Q: The target is a DUF3558 domain-containing protein from Streptosporangiaceae.

Target sequence: MSLTARLIAAAALVSCAAGCTAAPGEAGPPPAEFTRNMAESTLARIVTGVVENGVTGFCSRHVRGAESCAMLLDDALRSCLLPGGKPEVTRAVRIPQKDHSEGGWLLELHGRTMDGQRYVSEFFAVRTGSEPPQAAFGVYWTGLGLDGSPFGPDNPKVPRNACPGKEATRAGG

Starting minibinder: MSVTKDEAGIAYEDALVLAQMFKNRRKDPNVPEEEMEEVKKLHEEYLKKIDKYDKILDEYEKQEQ

In silico complex, binder last:
């Protein structure tokens, strides 16, 4: 199983023909379902936070994993990549929990960086128990680029380095 | 002092994301050749972190059984 499969349990691995039968038992009302609308609301809150507060301190406000957020943000900033307007959610897939990875919703985003480049990225919203949903990775404008993406082999489109006078390289002088 | 289950879960997910990030950068033709050795090193380091926290989380699950 690849690292991508641990992060995203691909919908193709969940055969619809297998064991959908609920176990018998008496229980109270089921917990509220984690819906696509809840995942899109999570994205909207993060986008609003960036618009209102910029990207300084972003990772302490919006994401579950501060280390990954900080490194992804640092990479974006070293390429002079800042988000433009609100991205469009074009597709969404429910990802079941697998191994030690949280389940959630994977959203395909189409947007533009501040310098006008188009991006296609993936945003993963997760929920632990009854807590409010959070982003598993929150830098939504540069994409992570997940192997085995359920959205296709050419997803995402990562913007090129936007720093003046440089091609898409992080450092170099 | 020791890592809690919640901390290990977050670290596991962080390592998955970062391993993917560095794997992607190894494939990126725009990454300068002089940076590629560090990118490969970081990819391998986050792969090791995934394995580390996978084992820690497995141990927590055994205690819950």
């Amino acid at each position: 199983m690849s690292l991508t499969a641990r992060l995203i349990a691909a919908a193709a691995l969940v055969s619809c023909a297998a064991g959908c039968t609920a176990a018998p038992g008496e229980a109270g009302p089921p917990p509220a379902e984690f819906t696509r609308n809840m995942a899109e609301s999570t994205l909207a809150r993060i986008v609003t936070g960036v618009v209102e507060n910029g990207v300084t301190g972003f990772c302490s406000r919006h994401v579950r994993g501060a280390e990954s957020c900080a490194m992804l943000l640092d990479d974006a900033l070293r390429s002079c990549l800042l988000p433009g307007g609100k991205p469009e959610v074009t597709r969404a897939v429910r990802i079941p929990q697998k191994d030690h990875s949280e389940g959630g919703w994977l959203l395909e985003l189409h947007g533009r960086t501040m310098d006008g480049q188009r991006y296609v990225s993936e945003f993963f919203a997760v929920r632990t128990g009854s807590e409010p949903p959070q982003a598993a990775f929150g830098v939504y404008w540069t994409g992570l680029g997940l192997d085995g993406s359920p959205f296709g082999p050419d997803n995402p489109k990562v913007p090129r380095n936007a720093c003046p006078g440089k091609e898409a390289t992080r450092a170099g002088g | 002092m020791s890592v809690t289950k919640d901390e290990a879960g977050i670290a596991y997910e962080d390592a998955l994301v970062l391993a993917q990030m560095f794997k992607n950068r190894r494939k990126d033709p725009n990454v300068p050749e002089e940076e590629m050795e560090e990118v490969k090193k970081l990819h391998e380091e986050y792969l090791k972190k995934i394995d580390k926290y996978d084992k820690i989380l497995d141990e927590y699950e055994k205690q819950e059984q």

A: Nothing here is measured; all structures and effects on binding are predicted by a model.

Q: Does the Glu13Ile/Leu18Ala/Met21Tyr mutant retain less affinity than the starting binder?

A: Yes, far less is predicted, and it cannot be placed reliably on the target. In the parent sequence, Glu13 forms a salt bridge with target Arg64, Leu18 rests against target Met71, and Met21 against target Leu72. All change together, so no single edit can be blamed.

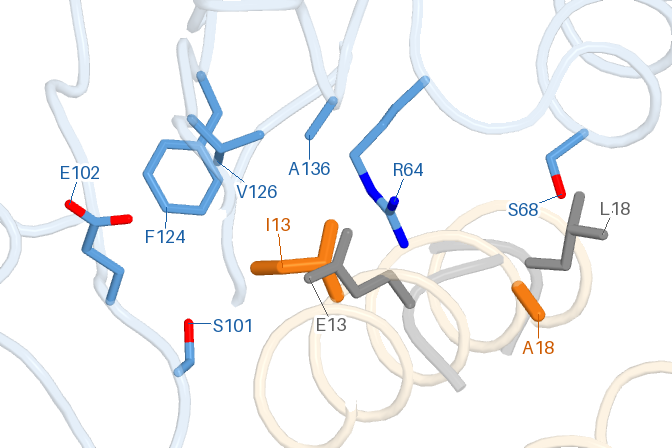
Glu13Ile and Leu18Ala near target Arg64, Ser68 and Glu102, with old side chains gray, new ones orange and target residues blue. Throughout, dashed lines are the polar contacts of just the one model drawn; the text goes by what most predictions agree on, which may be fewer bonds.

Q: Tell me what Gln20Trp does to affinity.

A: It lowers predicted affinity. Gln20, in the binder's first helix, hydrogen-bonds to target Asp147 and the backbone of Gly145. Tryptophan lies against the same loop without those bonds, suggesting that bulk cannot replace a well-placed amide.

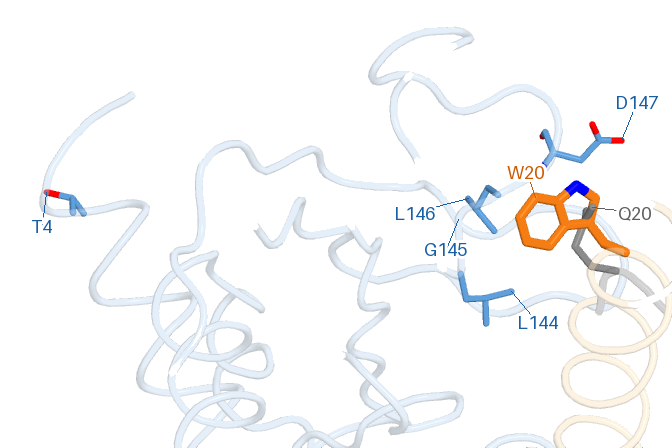
Gln20Trp beside target Gly145, Leu146 and Asp147.

Q: Is the Asp54Thr mutant worse at binding than the parent sequence?

A: No, they are predicted to be comparable. Asp54, in the second helix, only grazes target His100. Threonine makes fuller contact with it, to no evident benefit.

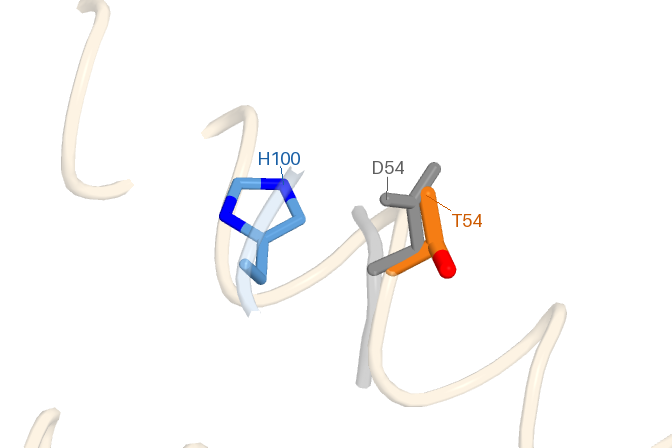
Asp54Thr beside target His100.

Q: Is the binder improved by Glu35Asp?

A: It appears not; predicted binding is about the same. Neither acid at this second-helix position keeps a lasting contact with the target, and the charge is preserved.

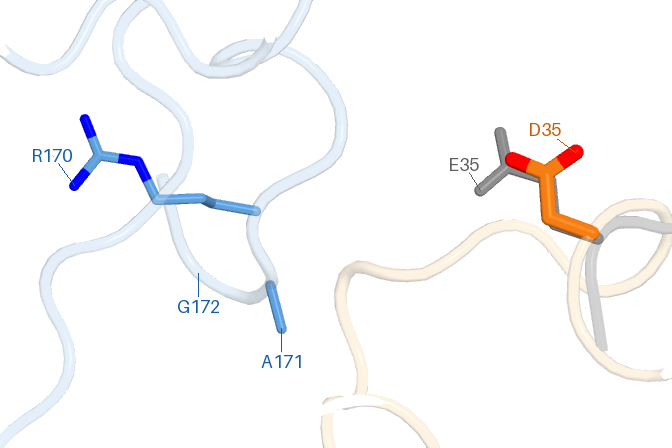
Glu35Asp with target Arg170, Ala171 and Gly172.

Q: Does Arg25Phe/Glu35Met/Leu47Val retain less affinity?

A: Yes, less is predicted. Arg25's salt bridge with target Asp75 gives way to a ring lying against the acid, and binder Glu13 loses its bridge to target Arg64. Positions 35 and 47 stay clear of the target. The lost charge pairing is a plausible cause, though the other edits could affect the binder's fold.

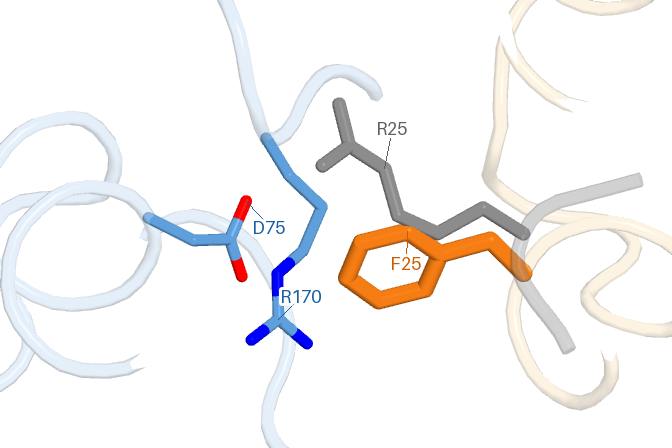
Arg25Phe near target Asp75 and Arg170.

Q: What does Asp14Ala/Leu18Phe/Lys49Tyr do to affinity?

A: It lowers predicted affinity sharply, leaving no dependable binding arrangement. The original residues all meet one stretch of the target: Asp14 hydrogen-bonds to Ser68, Leu18 sits against Ser68 and Met71, and Lys49 pairs with Glu67. Lost polar partners or crowding by the rings could each contribute.

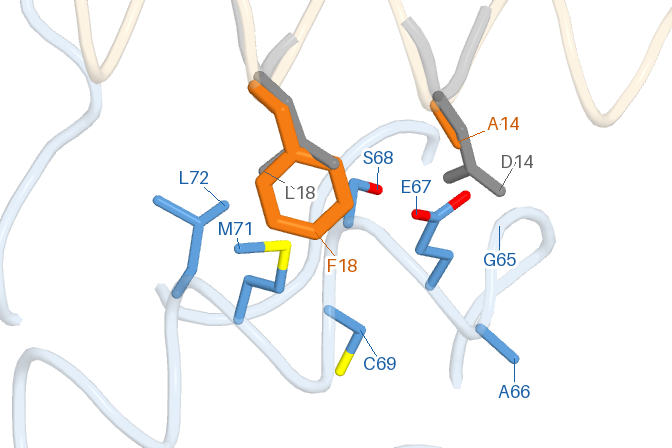
Leu18Phe and Asp14Ala, laid onto the parent's pose, near target Glu67, Ser68 and Met71.

Q: Is Gly9Ala/Glu13Ile/Arg25Met worse at binding?

A: Yes, worse in the prediction, and the binder shifts. Ala9 reaches target Glu102, where glycine had no stable contact. Ile13 only brushes target Ala136 and Phe137, and Met25 grazes target Arg170. The salt bridges from positions 13 and 25 are gone, but this mutant cannot show which edit matters.

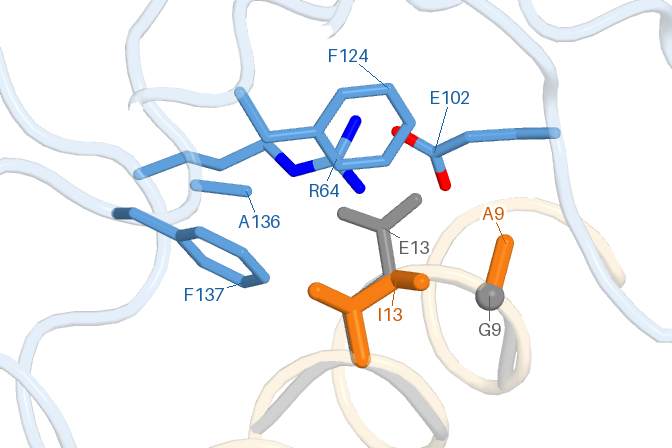
Glu13Ile and Gly9Ala near target Arg64, Glu102 and Phe137, with the old binder laid onto the new pose.

Q: Is the binder improved by Lys49Ala?

A: It appears not; predicted binding worsens. Lys49, in the second helix, forms a salt bridge with target Glu67, whereas alanine holds on to nothing. The binder moves, and its Asp14 loses a hydrogen bond to the backbone of target Ser68. The bridge probably helps steady this pose.

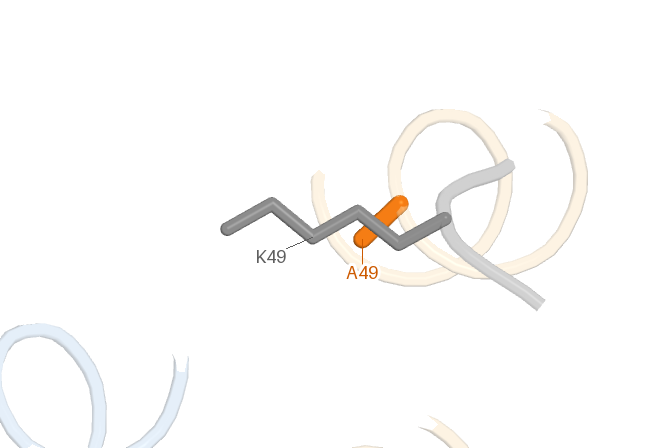
Lys49Ala, with the old binder laid onto the new pose and no target residue near enough to draw.

Q: Does the Asp14Asn mutant retain less affinity?

A: Yes, the model predicts less. Asp14 hydrogen-bonds to both the side chain and backbone of target Ser68, while asparagine only skims that area. The carboxylate's bonds seem to outweigh any repulsion from nearby target Glu67.

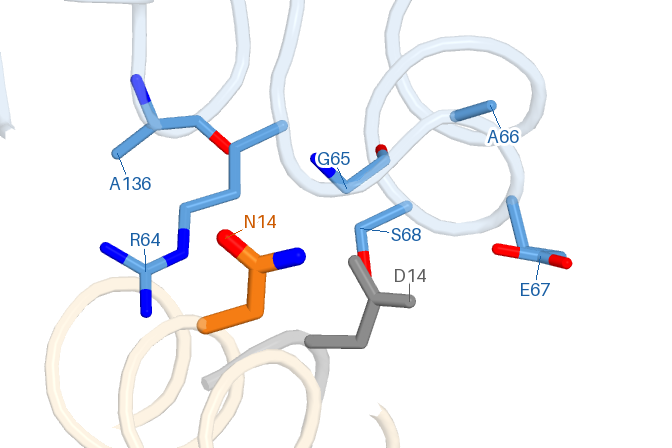
Asp14Asn near target Gly65, Glu67 and Ser68.

Q: Tell me what Gln20Val/Pro32Tyr/Glu35Phe does to affinity.

A: It greatly lowers predicted affinity, and the binder's placement becomes uncertain. Only Gln20 had steady target contacts, and valine cannot make its side-chain hydrogen bonds. That fits the tryptophan result, although replacing the loop proline and adding aromatic rings may also disturb the binder.

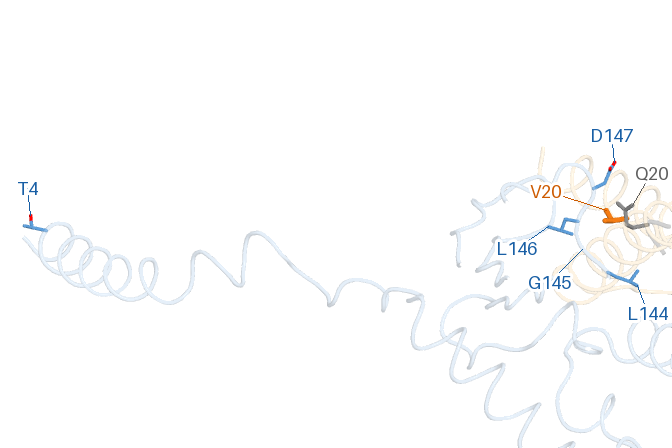
Gln20Val beside target Gly145, Leu146 and Asp147.

Q: Is the Leu16Glu mutant worse at binding?

A: Yes, it is predicted to be worse. Leu16 makes only glancing contact with target Ser101. Glutamate gains a hydrogen bond there, but binder Asn24 loses its bond to the backbone of target Gly145. A charge may also sit poorly near target Leu3 and Leu7.

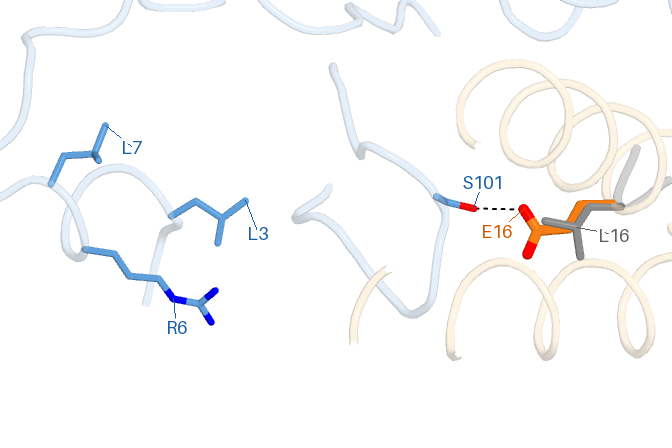
Leu16Glu near target Leu3, Leu7 and Ser101.

Q: Is the binder improved by Glu13Ile alone?

A: It appears so; predicted binding is better, and this mutant becomes the parent sequence. Position 13 gives up its salt bridge with target Arg64 and its hydrogen bond to the backbone of Glu102, and nestles against target Phe137 and Leu146. The binder shifts, and its Arg25 gains hydrogen bonds to target Ser79 and the backbone of Pro159. Isoleucine probably suits this oily patch, so the earlier mutants containing it likely suffered from their accompanying edits.

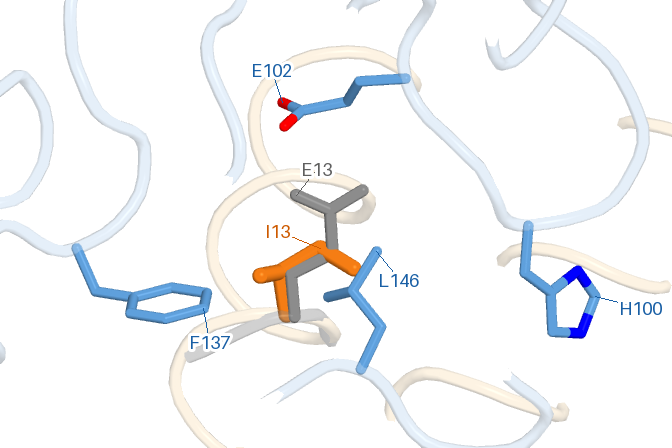
Glu13Ile near target Phe137 and Leu146, with the old binder laid onto the new pose.

Q: Does Asn24Leu/Arg25Tyr/Asp28Glu retain less affinity than this new parent sequence?

A: Yes, far less is predicted, and the pose changes. Asn24 lay against target Val158, while leucine just grazes Leu144. Tyr25 loses arginine's hydrogen bonds and its bridge to target Asp75. Glu28 abandons the loop contacts with target Arg160 and Asn161. This end of the interface seems to loosen, with no one edit singled out.

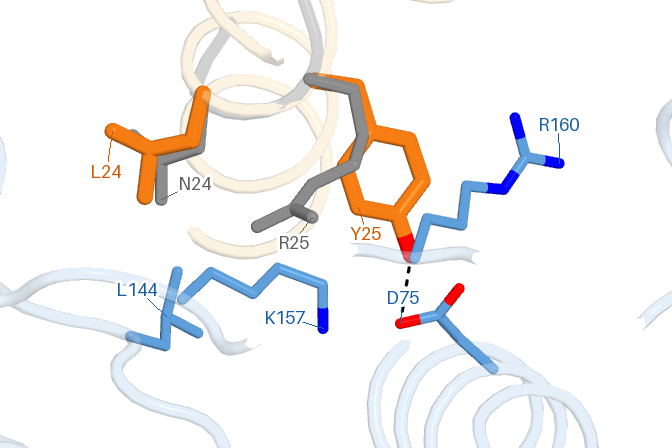
Arg25Tyr and Asn24Leu near target Asp75, Leu144 and Arg160, with the old binder laid onto the new pose.

Q: What does Gly9Phe/Tyr12Phe/Asn24Arg do to affinity?

A: It raises predicted affinity, and all three edits join Ile13 in the parent sequence. The binder shifts again. Where glycine offered no side chain, Phe9 settles against target Ile95, Gln97, Gly103 and Phe124. Position 12 moves from target His100 to Leu3 and Arg6. Arg24 keeps the contact with target Val158, adds Leu144, pairs with Asp75 and hydrogen-bonds to the backbone of Thr142. Both nonpolar burial and charge pairing could help, but this mutant cannot divide the credit.

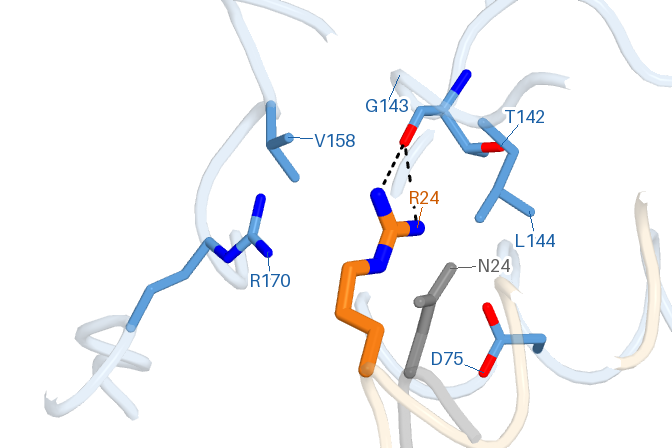
Asn24Arg near target Asp75, Thr142, Leu144 and Val158.

Q: Is the Met21Val mutant worse at binding than that parent sequence?

A: Yes, far worse by prediction. Met21 reaches target Leu72, Asp75 and Leu144, while valine keeps only Asp75. Contacts also slip farther along the binder, at Phe12 and Leu16. A short, branched side chain probably cannot span the gap between the target's leucines.

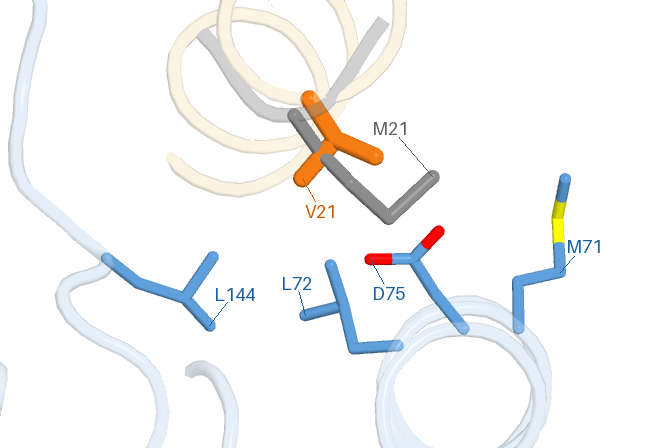
Met21Val near target Leu72, Asp75 and Leu144.

Q: Is the binder improved by Phe9Gln?

A: It appears not; predicted binding worsens greatly. Glutamine leaves the patch around target Ile95 and Phe124 and lies against Glu102. The binder moves, and its Lys5 and Asp6 lose their hydrogen bonds to target Gln97. A polar amide seems ill suited to that largely nonpolar patch.

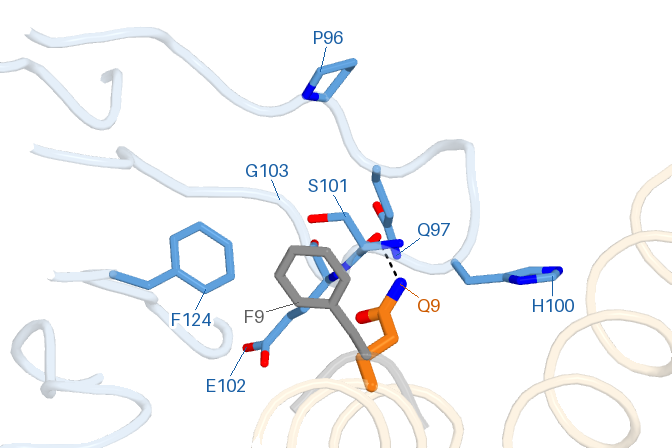
Phe9Gln near target Gln97, Glu102 and Phe124.

Q: Does the Phe9Met mutant retain less affinity?

A: No, it is predicted to retain about the same, and Phe9 stays. Methionine only brushes target Ile95, and binder Lys5 loses its hold on target Gln97, so the contacts do not explain the tie. Set beside glutamine, it suggests that nonpolar character matters more than the ring.

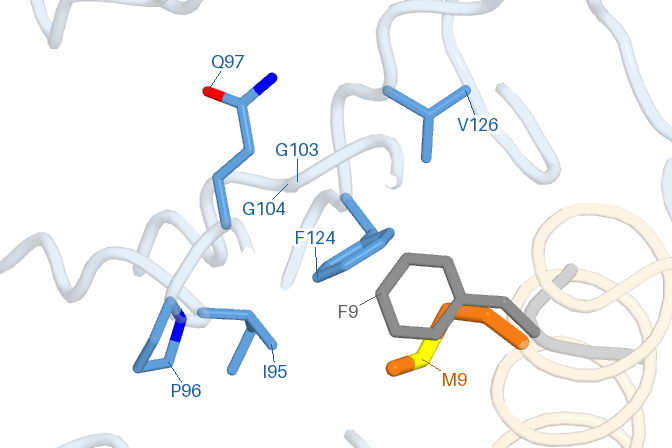
Phe9Met near target Ile95, Gln97 and Phe124.

Q: Tell me what Lys27Glu does to affinity.

A: It leaves predicted affinity essentially unchanged. Lys27 paired with target Asp147 in the starting design, but in the present pose neither lysine nor glutamate has a steady partner, which probably makes the charge reversal tolerable.

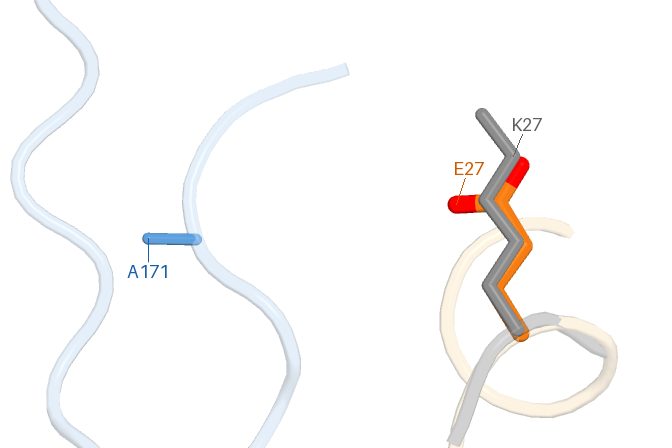
Lys27Glu near target Ala171.

Q: Is Leu16His/Phe22Tyr/Asp58Tyr worse at binding?

A: Yes, the prediction is worse. Leu16 now sits among target Leu3, Leu7 and Leu146 and shares a backbone hydrogen bond with Asp147; histidine keeps only Leu3. Tyr22 preserves phenylalanine's contact with target Met71, while Tyr58 forfeits the salt bridge to target Arg6. The losses at 16 and 58 are the likelier causes, though neither is isolated.

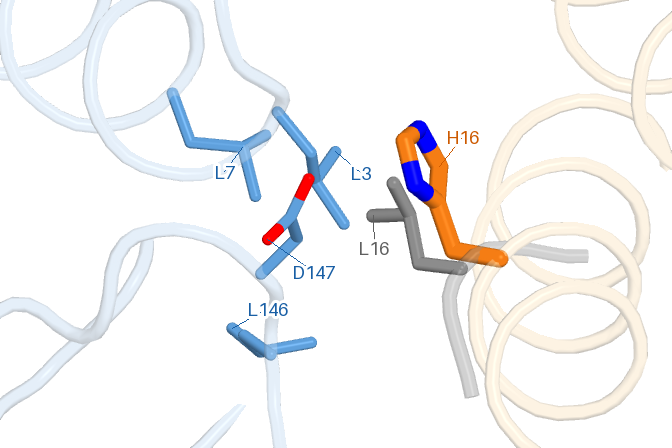
Leu16His near target Leu3, Leu7, Leu146 and Asp147.

Q: Which design is best overall?

A: The one carrying Gly9Phe/Tyr12Phe/Glu13Ile/Asn24Arg. It is predicted to bind far better than the starting design, with a confidently modelled interface.

Final sequence: MSVTKDEAFIAFIDALVLAQMFKRRRKDPNVPEEEMEEVKKLHEEYLKKIDKYDKILDEYEKQEQ

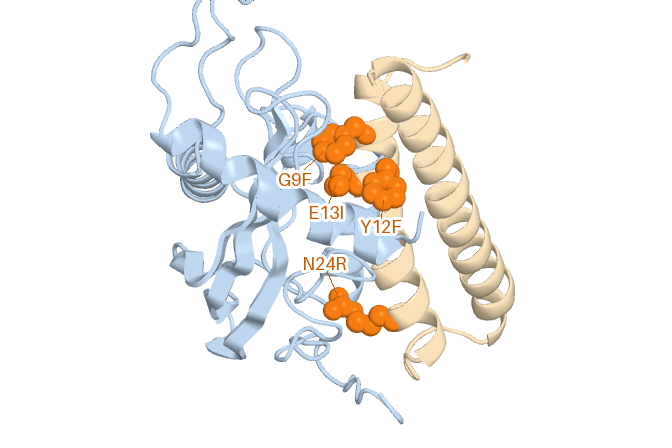
The final complex, with the target pale blue, the binder pale orange and side chains that differ from the start as orange spheres.

Q: What does this target want from a binder?

A: The predictions favor a nonpolar face along the first helix. That means phenylalanine or methionine at 9 near target Ile95, isoleucine at 13 against target Phe124, Phe137 and Leu146, leucine at 16 by target Leu3 and Leu7, and methionine's reach at 21 toward target Leu72 and Leu144. The binder's Phe12, Val17 and Leu18 extend that face, though none is tested alone.

They also favor specific polar partners around it: Asp14 for target Ser68, Gln20 for the backbone of target Gly145, and arginines at 24 and 25 for target Asp75, although the arginines are only assessed in combined edits. In the final model, the second helix adds Asp54, Asp58 and Glu61 around target Arg6. Lys49's bridge to target Glu67 appears useful in the starting pose but is absent from the final one.

The predictions argue against polar side chains at 9 and 16, a short branched one at 21, and giving up the hydrogen bonds at 14 and 20. Contacts change as the binder shifts, so each preference is best supported in the pose where it appears.